# Residue replacements in a nanobody against a PqqD family protein

The target is a bacterial PqqD family protein.

Target sequence: MSTPNEAPSLETAYRPRAELQSTVMEGEAVIVDLKSNLYFTLNATGTLVWETLERGAPLREAVARLQEHFEVTEAQARADVESLAKELLSSGLIHPRAD

Starting nanobody sequence: EVQLVESGGGLVEAGGSLRLSCVASGLTFDRYDMAWFRQVPGQEREFVSHISKSGYITYYADSVKGRFTISRDNAKNAMYLQMNELKPDDTAVYYCAASRSRLIRISDENAYDFWGQGTQVTVSS

Modelled complex:
Amino acid sequence: MSTPNEAPSLETAYRPRAELQSTVMEGEAVIVDLKSNLYFTLNATGTLVWETLERGAPLREAVARLQEHFEVTEAQARADVESLAKELLSSGLIHPRAD
Amino acid sequence: EVQLVESGGGLVEAGGSLRLSCVASGLTFDRYDMAWFRQVPGQEREFVSHISKSGYITYYADSVKGRFTISRDNAKNAMYLQMNELKPDDTAVYYCAASRSRLIRISDENAYDFWGQGTQVTVSS
């Protein structure tokens, strides 16, 4: 369980909130929050991270996936995944899994 | 310097059509989601429509759905709004807006970093 001020753990699995629906078209995701009727879009790297989380995989797998598809160092991919997870958490789109 | 310049506004009778254009400079256009907002003086800015970087994802406010069509031409650094079946309630200043954020709350004006100067659309009854 992470605290509000700590970077998300790469070993933690996060999951989208149950009230969300999402679809991906041409590498871009749109997320609909059915509870609030709000819409969000993700760019290509954000979509890859989102798809990883939808499978229930830990954030470290998202780091590996970014390096497979983009020219990025591990350090940069790690920073990108951590900062995006923070944005998704603060926007109420994901939460940590208990297990 | 980033600039977004709208054009195509004007006076039109109810039931008529207008096509707005937004031409961008000073940015890598295909890296930006684009949107149209509109504002009546003394009121909050209202979301109209959004188009993703690739153009494949579009979204419309309920008040314009079915009458307005957003599009973009990345080769020309341009975004467009085709406005059909215009109503007096569509009278407003129309602004184009751009965001390169990786996560965008589509209808939130604070999600957009760059804005044009606006173009007036006036629909007479």

All structures and outcomes described here are computational predictions, untested by experiment.

## CDR2 against the target's strands

The first round makes Y59M in the binder's CDR2 (numbering is sequential along each chain), and predicted binding shifts in neither direction. Methionine rests against target Y39 as tyrosine does, which suggests that this contact needs no aromatic ring. The starting design remains the incumbent, the best design so far.

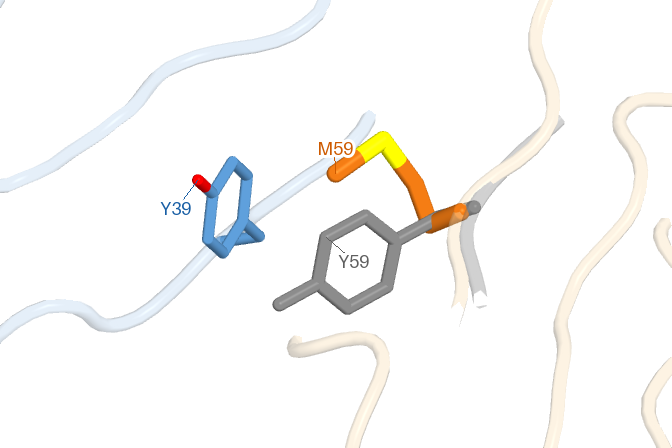
Y59M beside target Y39, with the old side chain in gray, the new in orange and the target in blue. Only one of the repeated predictions is pictured each time, with dashes for its possible hydrogen bonds; some don't hold up in repeat predictions, and the text doesn't count them.

The binder bearing I57M is predicted to perform like the incumbent. Isoleucine lies against target E28 and V30, whereas methionine meets M25 and V30. Binder Y59 also reaches V30, but binder S52 and S54 lose their hydrogen bonds to E28. The gains may offset the losses, and isoleucine stays.

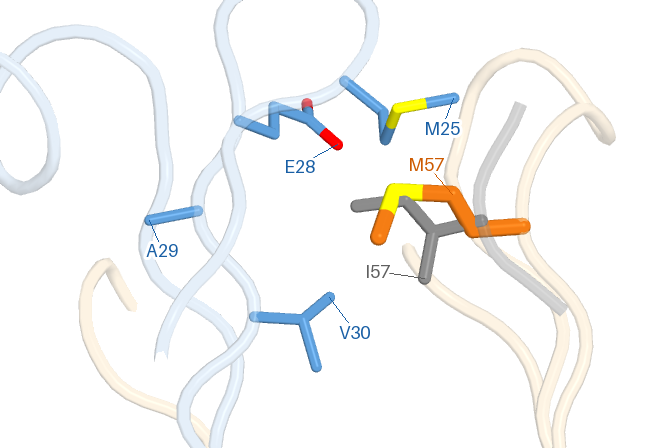
I57M with target M25, E28, A29 and V30.

## CDR3 around target F40

The L103P variant's affinity is estimated to be far lower than the incumbent's. Leucine nestles among target F40, L42, E87, L88 and L93, a largely hydrophobic site between strand and helix. With proline, the binder cannot be placed reliably. The compact ring probably underfills the site and constrains the loop.

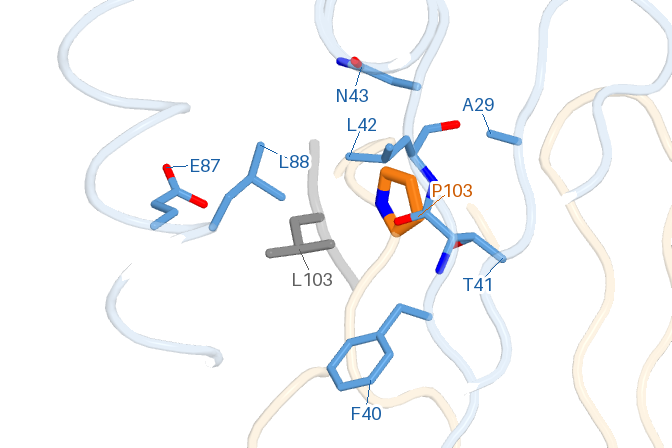
L103P overlaid on the earlier pose, near target F40, L42, E87 and L88.

With L103N, the modelled interaction is severely undermined. Asparagine is close to leucine in size, yet again no dependable pose emerges. A polar amide is presumably a poor partner for target F40, L42 and L88, so bulk alone appears insufficient.

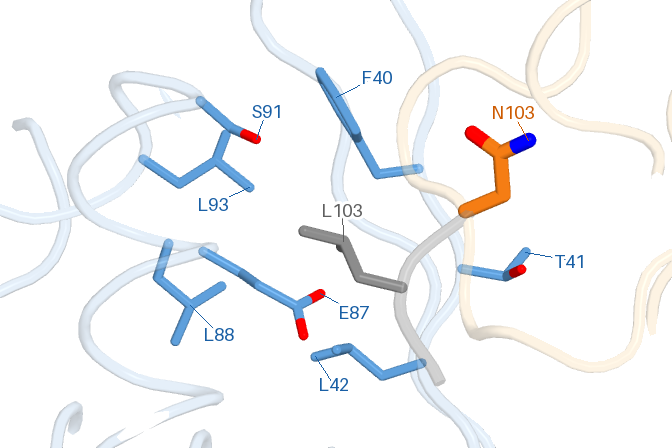
L103N overlaid on the earlier pose, near target F40, L42, L88 and L93.

Once R105S is made, predicted binding is much weaker. Arginine lies along target L38 and F40, a reminder that its long side chain offers packing surface as well as charge. Serine is probably too short to do the same, although the variant's placement is uncertain.

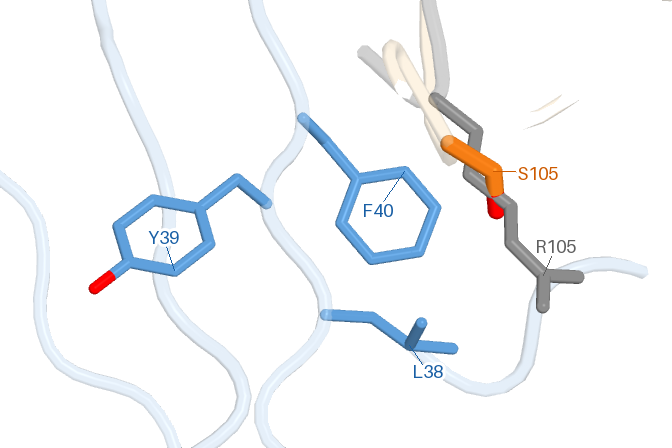
R105S overlaid on the earlier pose, with target L38, Y39 and F40.

For L103W, the direction of predicted binding is sharply downward. Leucine's fit against target F40, L42 and L88 gives way to an unreliable pose. Tryptophan is hydrophobic but much larger, which suggests that the site selects for shape as well as nonpolar character.

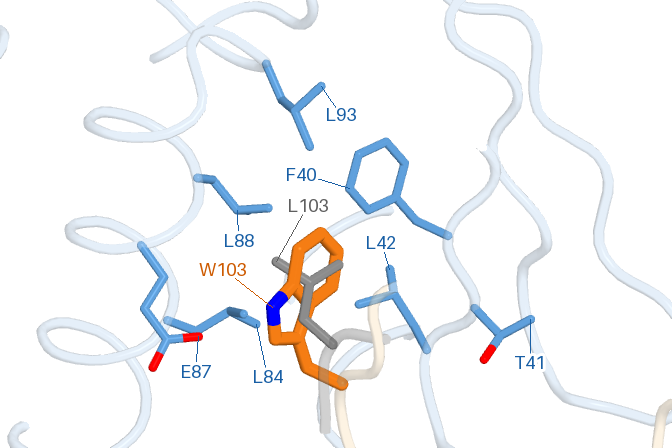
L103W among target F40, L42, L84, E87, L88 and L93.

## Polar contacts of CDR1 and CDR3

The binder bearing D33E, in CDR1, is predicted to underperform the incumbent. Aspartate hydrogen-bonds to target T41 despite lying near the like-charged target E28. Glutamate keeps that unfavorable neighbor and loses the bond. Binder S54 and I57 also give up contacts with E28, and binder I106 with target F40, so the extra length seems to disturb the surroundings.

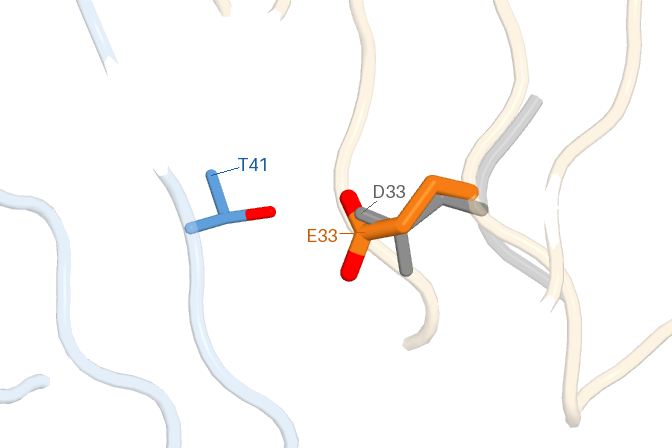
D33E beside target T41.

The R102K variant's estimated affinity is close to the incumbent's. This CDR3 arginine forms a salt bridge with target E87 and hydrogen bonds with S83 and the D80 backbone. Lysine pairs with D80 instead, keeping the backbone bond to target N43 and the packing against N43 and L84. Either long cation apparently suits this acidic helix, and arginine is retained.

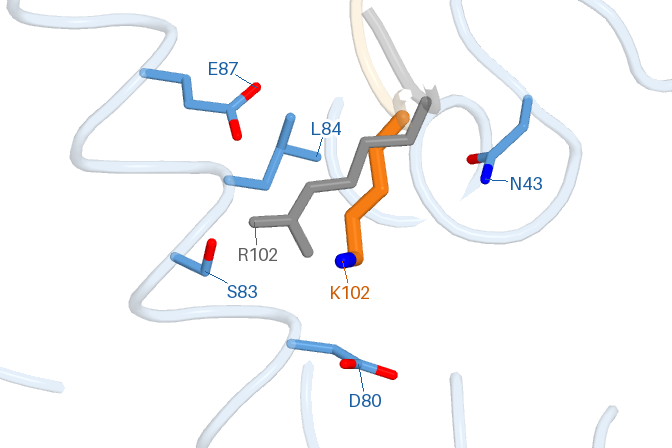
R102K with target N43, D80, S83, L84 and E87.

## The flanks of the CDR3 core

Owing to R105G, the computed interaction is greatly weakened. Glycine has no side chain to lay against target L38 and F40, and the binder finds no convincing placement. As with serine, lost packing is a plausible cause, perhaps compounded by a more flexible loop.

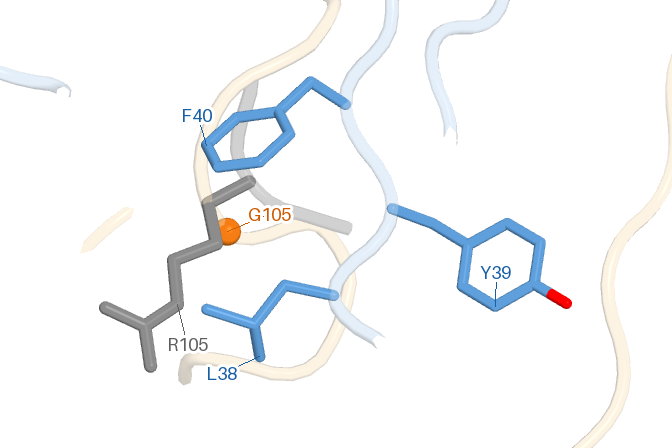
R105G overlaid on the earlier pose, with target L38, Y39 and F40.

Once S101R is made, the predicted interaction is strengthened, and this variant becomes the incumbent. Neither serine nor arginine touches the target consistently from this CDR3 position, so the contacts do not explain the gain.

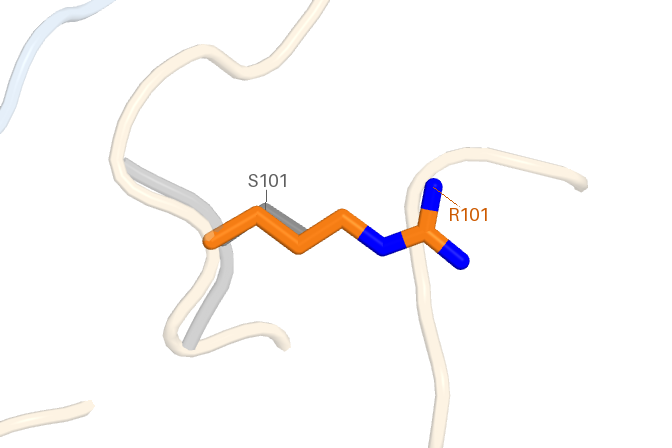
S101R, with no target residue near enough to be drawn.

## CDR2 near target T41

The replacement S52F moves predicted binding downward. Serine hydrogen-bonds to target E28, whereas phenylalanine leans on target V30 and T41. Binder K53 gains a salt bridge to E28 and binder Y59 reaches V30, but binder S54 loses a hydrogen bond to E28, and binder I57 and I106 lose some packing. The ring's contacts apparently fail to repay this disruption.

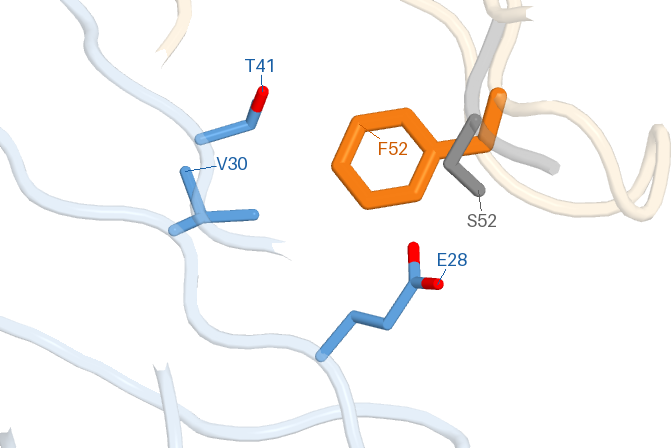
S52F with target E28, V30 and T41.

The binder bearing H50G is predicted to fall far short of the incumbent. Histidine only grazes target T41, and glycine makes no lasting contact. However, binder D33 loses its bond to T41, and binder I106 leaves target F40. The histidine may therefore buttress other residues that engage the target.

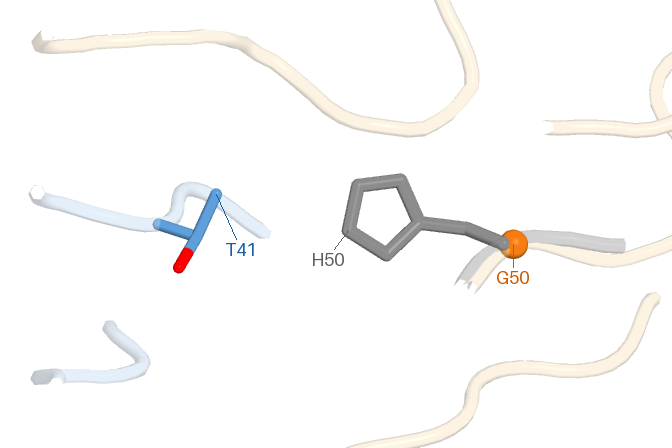
H50G beside target T41.

## Along the target strand from Y39 to L42

The I104P variant's affinity is estimated to lie far below the incumbent's. The backbone of this CDR3 isoleucine hydrogen-bonds to that of target T41. Proline lacks an amide hydrogen and fits poorly in paired strands, which could explain why no trustworthy pose is found.

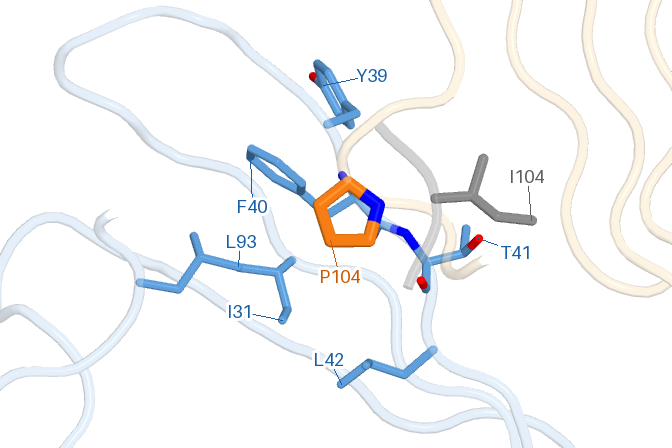
I104P overlaid on the earlier pose, near target Y39, F40, T41 and L42.

Through Y59I, the modelled interaction is reinforced, and the replacement joins S101R in the incumbent. Isoleucine sits against target Y39, as tyrosine and methionine do. Its compact, branched shape may fit there better, but the contact partner is unchanged and does not settle the reason.

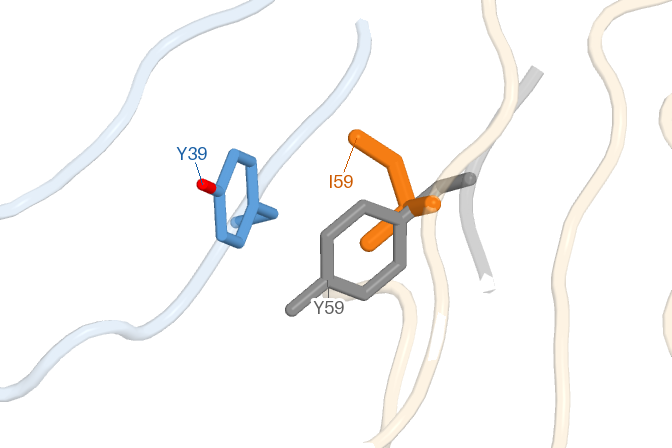
Y59I beside target Y39.

Once L103P is made again, now in the updated incumbent, predicted binding is greatly weakened. The binder adopts a different pose, in which proline merely brushes target S90 and leucine's hydrophobic contacts are gone. The gains made elsewhere evidently do not compensate.

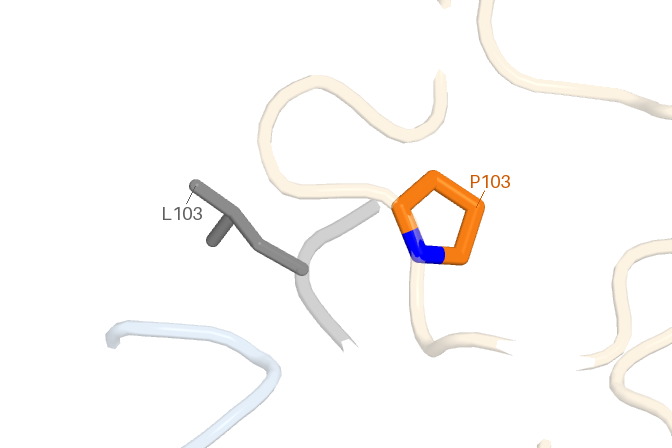
L103P with the old binder overlaid on the new pose and no target residue near enough to be drawn.

## CDR3 beside and along the paired strand

For R101L, predicted binding shows no clear movement, and arginine stays. Neither residue holds a steady contact with the target. Since leucine does about as well, the earlier gain over serine is unlikely to depend on positive charge.

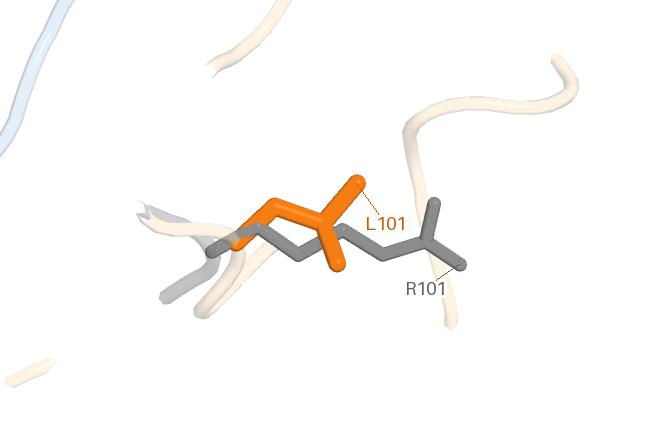
R101L, with no target residue close enough to show.

The binder bearing I106V is predicted to outperform the incumbent, and it takes its place. Both residues make a backbone hydrogen bond with target Y39 and pack against it. Isoleucine, in this background, also touches target T41, whereas valine touches F40. The smaller branched side chain may settle more easily against the strand.

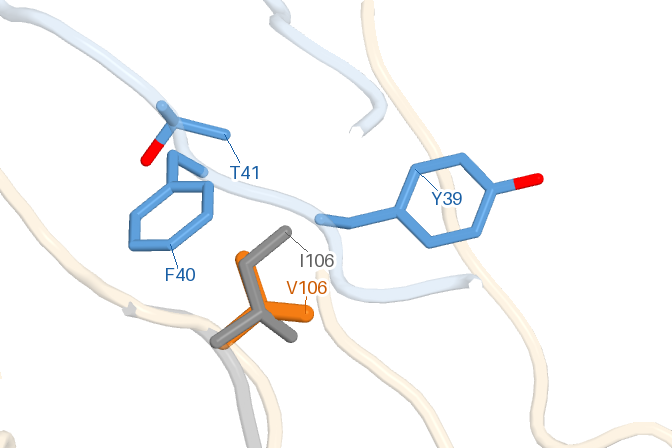
I106V with target Y39, F40 and T41.

The V106T variant's affinity is estimated to be near the incumbent's. Threonine, similar in shape, preserves valine's contacts and adds a hydrogen bond to the backbone of target Y39. That bond may only repay the cost of removing water from the hydroxyl. Valine is kept.

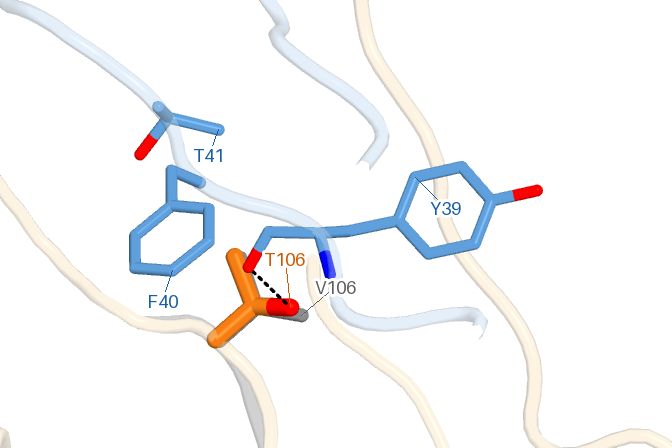
V106T with target Y39, F40 and T41.

As a result of I104Q, the predicted interaction is undermined. Glutamine keeps the backbone bond to target T41 and adds a side-chain bond to it, while binder K53 gains a salt bridge to target E28 and binder V106 reaches T41. Binder D33, however, loses its own bond to T41. Glutamine may displace a better partner, and the replacement is not kept.

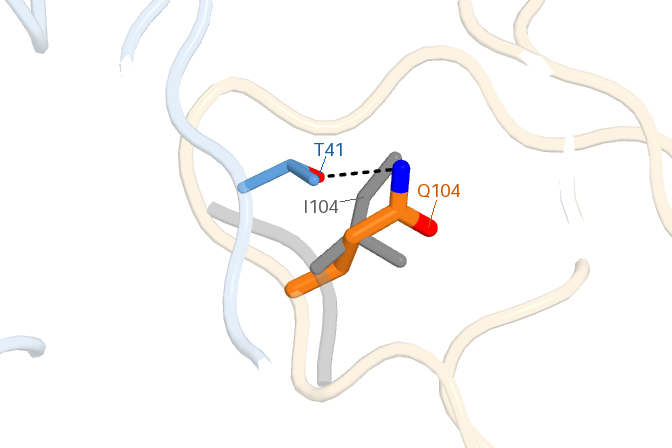
I104Q beside target T41.

## The interface as a whole

The best design carries Y59I/S101R/I106V. It is predicted to bind far better than the starting nanobody, and its interface is modelled with confidence.

Final sequence: EVQLVESGGGLVEAGGSLRLSCVASGLTFDRYDMAWFRQVPGQEREFVSHISKSGYITIYADSVKGRFTISRDNAKNAMYLQMNELKPDDTAVYYCAASRRRLIRVSDENAYDFWGQGTQVTVSS

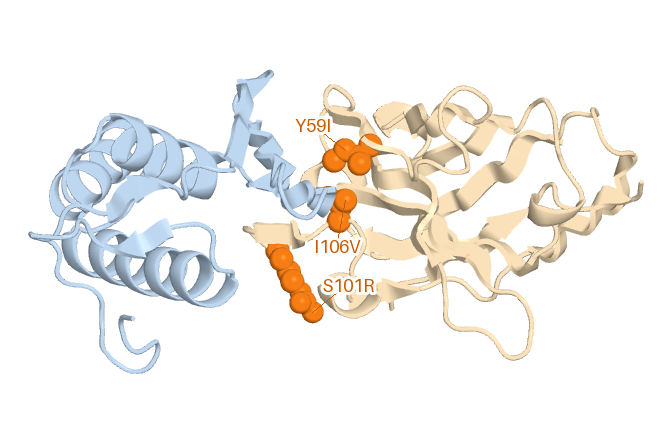
The final complex, with the target in pale blue, the binder in pale orange and the Y59I/S101R/I106V side chains as orange spheres.

The predictions favor a CDR3 whose backbone at positions 102, 104 and 106 pairs with target N43, T41 and Y39. Along it, they favor leucine at 103 for the hydrophobic site, isoleucine at 104, arginine at 105 against target F40, and a small branched residue, valine or threonine, at 106. Either arginine or lysine at 102 serves the acidic helix, and arginine or leucine suits 101 without steady contact.

Outside CDR3, they favor serines at binder 52 and 54 to engage target E28, isoleucine at 59 against target Y39, and aspartate at 33 bonded to target T41, with binder H50 retained. They disfavor proline at 103 or 104, a polar or oversized residue at 103, glutamine at 104, truncation at 50 or 105, and added bulk at 33 or 52. Against this target, new contacts that cost existing hydrogen bonds bring no predicted gain.